Biochemist: How does a binder grip a surface where water-loving carboxylates lie beside greasy tryptophans? That is the problem posed by our target, a barstar (barnase inhibitor) domain-containing protein from Pseudomonadota.

The target sequence: MTIAHYENLFADASRAGVHHLPHGPIDDLLAGAGAAGCLVLRVDLAAARNKDEMLAALGHALRFPEWFGQNWDALTDCLLDMGWLPATGYVVILDHCDGIHGRAEADFVTLMQIFQDAAATWREDNIPFWCLVDMQADGIAWLPTVPQPG

The starting minibinder: RFRLSPRQRRFVREFARRYAGGRIDPGRLFLKIEYHINASGFDPSLSPEEAAERFLRTRAGRAFAKFFLRKSEGRLDEEEVLEFLRELFRLYRQ

The predicted pose of the binder on its target:
């Protein structure tokens, strides 16, 4: 039930986008994403203090190629390519976002918009592209939380 | 291993300026072209026409074409991307 819930959810490109990661254990969420055929990628933002460090953490964790220019436009280009990590779906988890959200709010919101735009673009190809944000509260109120079973 | 010659770089820069209006940094564009052509499985034995058509059938080639079309904001179409690639590969042989 719980794993199947997440499997059906993450396979659905029409529902993909930026969401708050649910609080508590996410083992079933991760298993469901894998069952959906999605590549799960985790980006740890705990140490990122500004835009440049956030972009560097993304580039490292998502294995961006040497043509990554370390700016918003370059980030968009990489997220819309992903050819070095081929998959039929993507679930990108941004871990420990409270710090960078507090230190660089405007830049973090820009990052969220870029992931939203990337999800919309991948939806045109029927490829689910999820970005799940680990925050202690719903600090970005207009982002939905991943629907829980039951 | 595909690498852009100085002649190809000039062609790419002029083409991007015409159709992307400065929205693409030329140095990053050179690296992006080299990356995608090599990722597509570049075969120097193909004619320029065959190389361009085969490139666009690969995932790497389609990703590059979508990027170029997006940056052009409607000033470039798929046939023009194909002709860009044909000319790029013709210049490789020189």

Structural biologist: Every structure and binding outcome here is computed, not measured. Each mutant is compared with the best design so far, the reference.

Biochemist: Does binding get worse or better with R59Y, in the binder's fourth helix?

Structural biologist: Worse, the prediction says. Neither this mutant nor the starting design docks convincingly, so contacts cannot explain why.

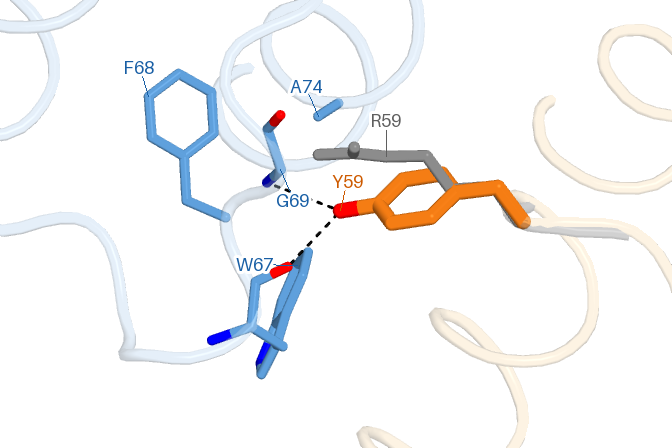
R59Y near target W67, F68 and G69, with the earlier binder overlaid on the new pose, the old side chain gray, the new one orange and target residues blue. These views use one predicted model apiece and draw its polar contacts as dashes; the description keeps to bonds found in a majority of the models.

Biochemist: Should R59M go into affinity maturation?

Structural biologist: No, it is predicted to undermine binding. Again there is no reliable pose to interpret, and the starting design remains the reference.

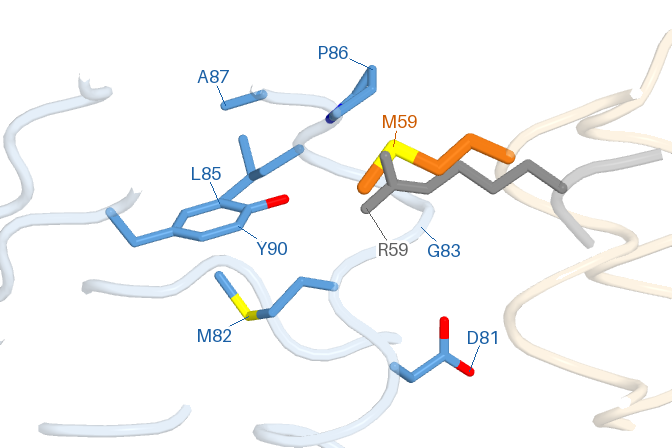
R59M beside target G83, P86 and A87.

Biochemist: Could R28K+K32R+R59F give a tighter hold?

Structural biologist: Yes, the modelled hold is tighter, and this becomes the reference. A credible pose emerges, with F59 against target G83, P86 and W122. In helix 2, R32 lies on target W67 and forms a salt bridge with D81, while K28 only grazes target W67 and G69. The replacements arrive together, so none takes sole credit.

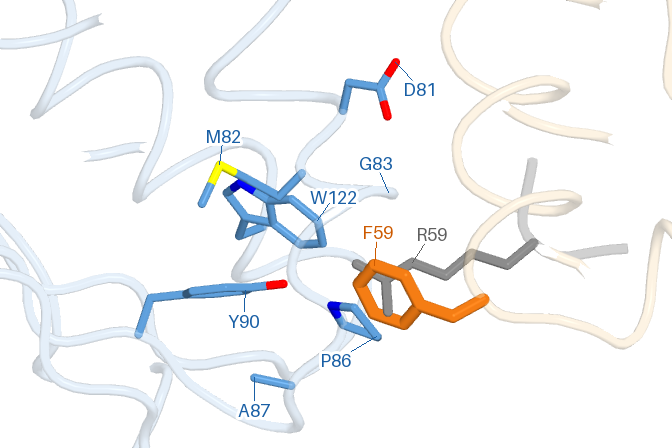
R59F beside target G83, P86 and W122.

Biochemist: Does F59I bring stronger binding than the reference?

Structural biologist: No, predicted binding weakens greatly, and the pose becomes uncertain. Branched isoleucine probably cannot reproduce a flat ring's fit against the target's proline and tryptophan.

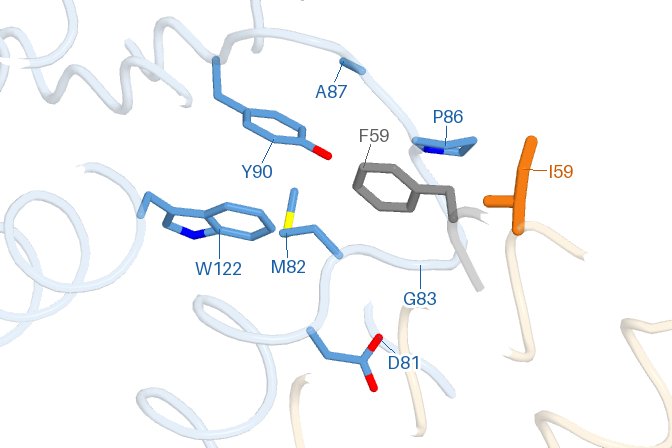
F59I with target G83, P86 and W122.

Biochemist: Is the A63R mutant a better binder?

Structural biologist: Yes, far better in the prediction, and it is carried forward. Alanine in helix 4 touches only target D81. Arginine hydrogen-bonds to the target backbone at L80 and D81, rests against D81, G83 and W122, and pairs with D125. Its long, positively charged side chain seems well suited to reaching both backbone oxygens and a carboxylate.

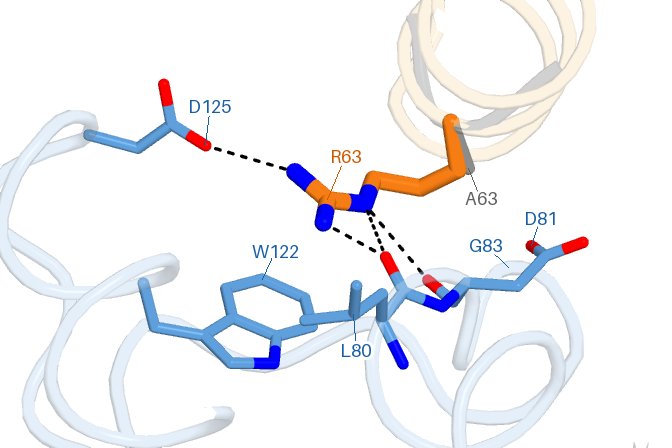
A63R among target L80, D81, W122 and D125.

Biochemist: If we introduce K28I+A60P, should we expect improvement?

Structural biologist: Yes, improvement is expected, and both enter the reference. I28 settles on target W67, which lysine merely skims, and binder Y35 gains contact with that ring too. P60, like alanine, hardly reaches target G83. Better nonpolar cover of the tryptophan is a plausible cause, though proline's effect is not separated out.

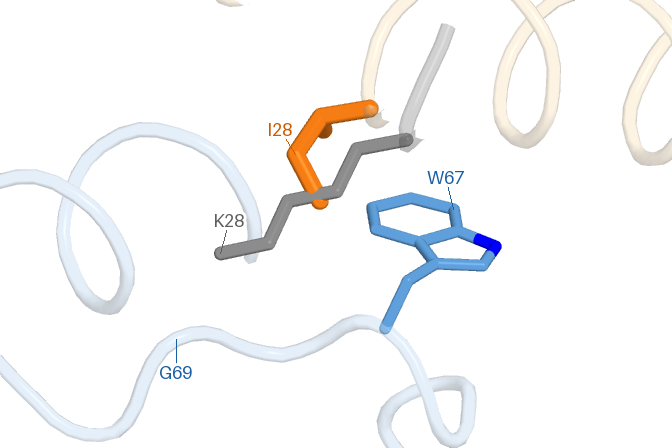
K28I near target W67 and G69.

Biochemist: Is binding worse or better with F59R?

Structural biologist: Much worse, by the prediction. Restoring arginine removes the ring lying on target G83, P86 and W122, and no dependable pose remains. This single reversal shows that F59 itself matters in the modelled complex.

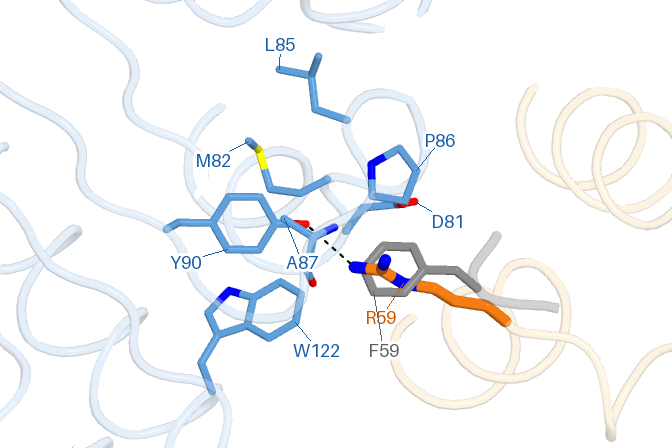
F59R beside target P86, A87 and W122.

Biochemist: Does H36N belong in affinity maturation?

Structural biologist: No, it badly undermines computed binding. Histidine in helix 2 contacts target W67 and D81, hydrogen-bonding to the latter, whereas asparagine only brushes D81. The smaller amide apparently cannot span both partners.

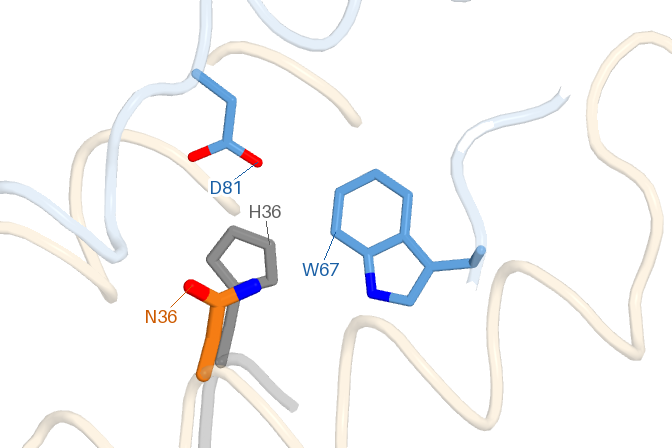
H36N with target W67 and D81.

Biochemist: Could R70H tighten the hold?

Structural biologist: No, a looser hold is predicted. Arginine in helix 4 forms a salt bridge with target D77 and leans on L80. Histidine keeps no lasting contact, presumably because it is shorter and mostly uncharged.

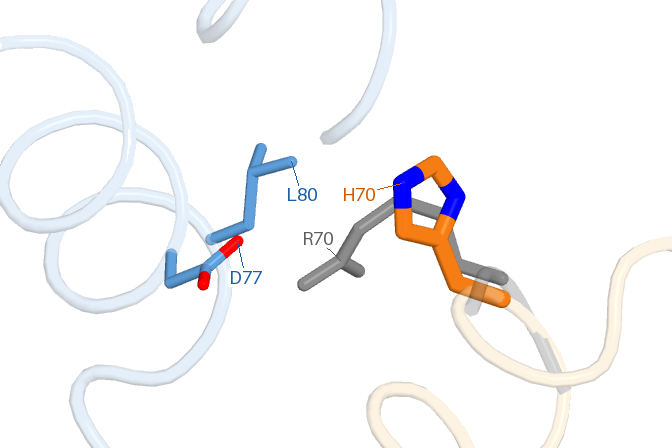
R70H near target D77 and L80.

Biochemist: Does F67H+R70E strengthen binding?

Structural biologist: No, modelled binding falls sharply. F67 rests on target D77, but H67 scarcely meets it. E70 loses arginine's contacts with target D77 and L80, and binder Y35 leaves target W67. Repulsion between carboxylates may contribute, although the two replacements cannot be disentangled.

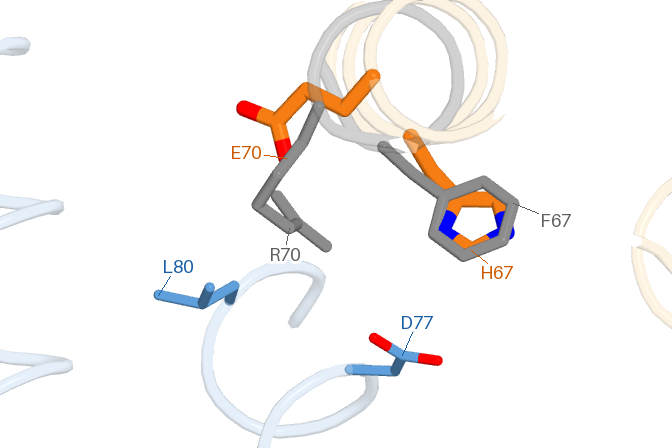
F67H+R70E near target D77 and L80.

Biochemist: Is the A39L mutant a better binder than the reference?

Structural biologist: Yes, it is predicted to be better, and it becomes the reference. Alanine in helix 2 has no persistent target contact, while leucine reaches target W84. The longer side chain probably buries more of that tryptophan.

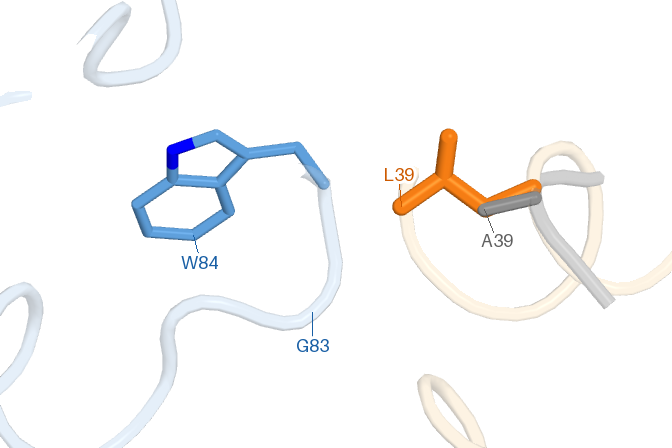
A39L beside target G83 and W84.

Biochemist: Should we expect improvement from Y35W+L39A+R63Q?

Structural biologist: No, expect a decline. Y35 touches target P65, W67 and W84, whereas W35 meets G83 and W84. A39 gives up leucine's contact with target W84. Q63 keeps the backbone hydrogen bonds but loses target G83 and the D125 salt bridge. Binder I28 also leaves target W67, so several losses could be responsible.

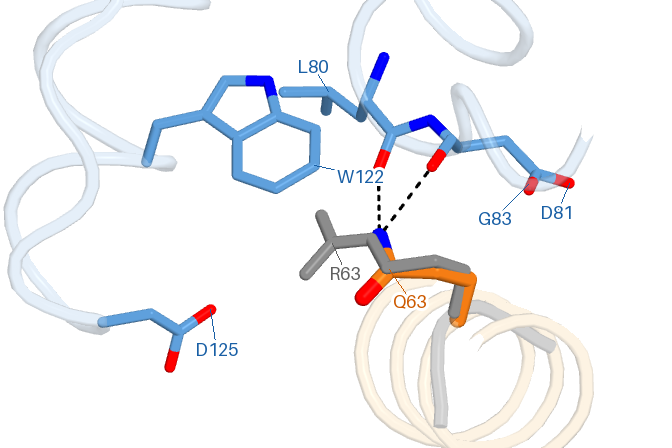
R63Q among target L80, D81, W122 and D125.

Biochemist: Does binding get worse or better with Y35F+H36R+R70K?

Structural biologist: Far worse, as computed. In the reference, Y35 covers target P65, W67 and W84, H36 bridges target W67 and D81, and R70 now just rests on target L80. The mutant cannot be placed reliably, so contacts do not identify a culprit.

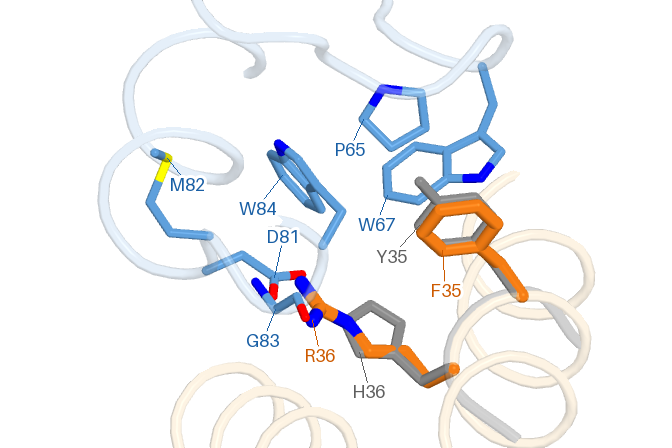
Y35F+H36R overlaid on the earlier design's pose, near target P65, W67, D81 and W84.

Biochemist: Should K71N go into affinity maturation?

Structural biologist: No, it is expected to weaken binding. Lysine in helix 4 forms a salt bridge with target D77, while neutral asparagine finds no stable partner. Binder I28 also loses target W67. A positive charge seems useful here.

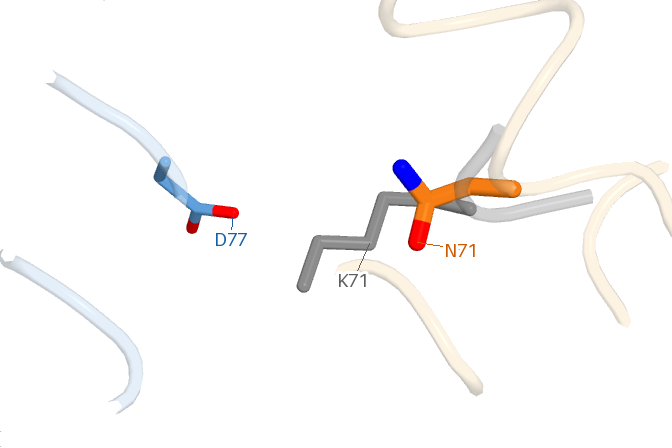
K71N near target D77.

Biochemist: Could L31F give a firmer grip?

Structural biologist: No, the predicted grip loosens. Leucine in helix 2 sits against target W67. Phenylalanine only grazes it, and binder I28 loses its contact there as well. Perhaps the bulkier ring fits poorly among the side chains surrounding that tryptophan.

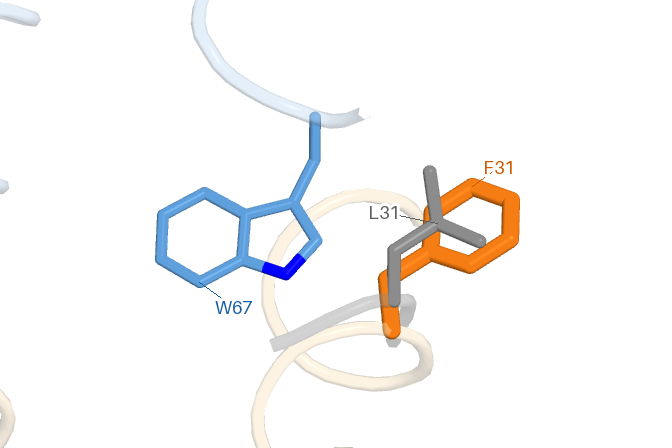
L31F beside target W67.

Biochemist: Does F59M produce stronger binding?

Structural biologist: No, computed binding is much weaker. Methionine keeps target P86 and adds A87, but loses G83 and W122. Binder R63 trades its backbone bond with target L80 for one with M82 and loses the D125 salt bridge, while binder I28 leaves target W67. The phenyl ring may therefore help position the wider interface.

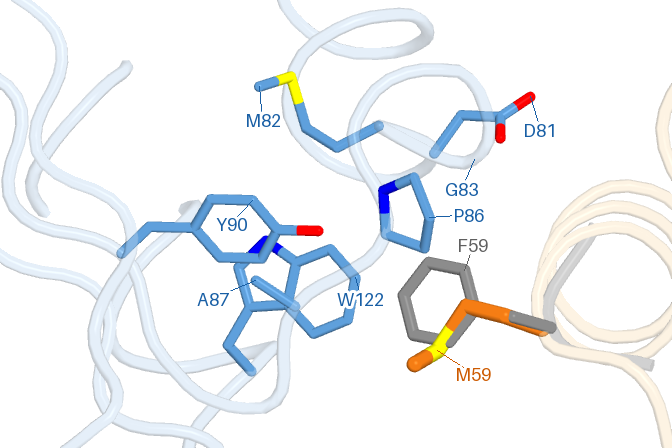
F59M with target G83, P86, A87 and W122.

Biochemist: Is R32G+R63H a better binder than the reference?

Structural biologist: No, it is predicted to be far poorer, with no trustworthy pose. It removes the arginines that pair with target D81 and D125 and lie against W67 and W122. Glycine may also destabilize helix 2, but the blame cannot be apportioned.

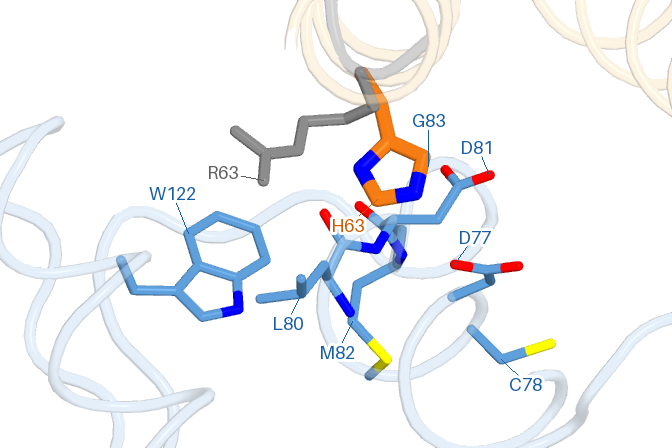
R63H overlaid on the earlier design's pose, near target L80, D81 and W122.

Biochemist: Which design comes out best overall?

Structural biologist: The one carrying R28I+K32R+A39L+R59F+A60P+A63R relative to the start. Its predicted binding is far better than the starting design's, and its interface is modelled with confidence.

Its sequence: RFRLSPRQRRFVREFARRYAGGRIDPGILFLRIEYHINLSGFDPSLSPEEAAERFLRTFPGRRFAKFFLRKSEGRLDEEEVLEFLRELFRLYRQ

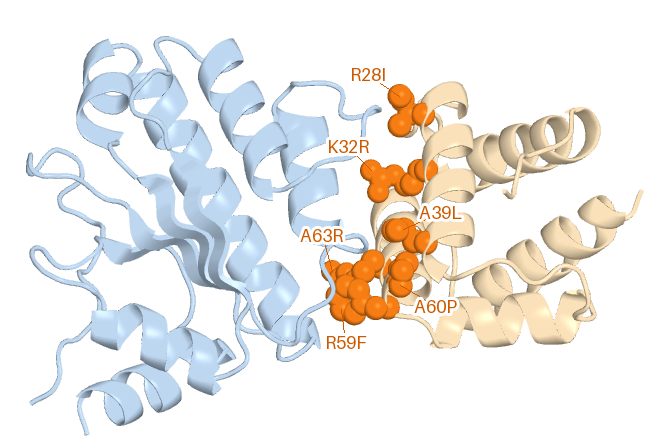
The final complex, with the target pale blue, the binder pale orange and side chains that differ from the start as orange spheres.

Biochemist: What does this target want from a binder?

Structural biologist: The predictions favor two helices that cover its tryptophans and meet its aspartates with positive charge. On helix 2, aliphatic I28 and L31 suit target W67, L39 suits target W84, and aromatic Y35 spans both rings. Binder R32 and H36 each combine packing on target W67 with a polar bond to D81.

On helix 4, they favor phenylalanine at 59 against target G83, P86 and W122, and arginine at 63 to reach the target's backbone and D125. Long basic side chains flank these, with K66 at target D125, R70 at target L80 and K71 at target D77, where binder F67 also rests.

They argue against isoleucine, methionine or arginine in place of F59. Tyrosine also fares poorly there, though it appears only in the starting background. They likewise disfavor phenylalanine at binder position 31, and smaller, largely neutral replacements at 36, 70 and 71 that give up contact with the target's aspartates.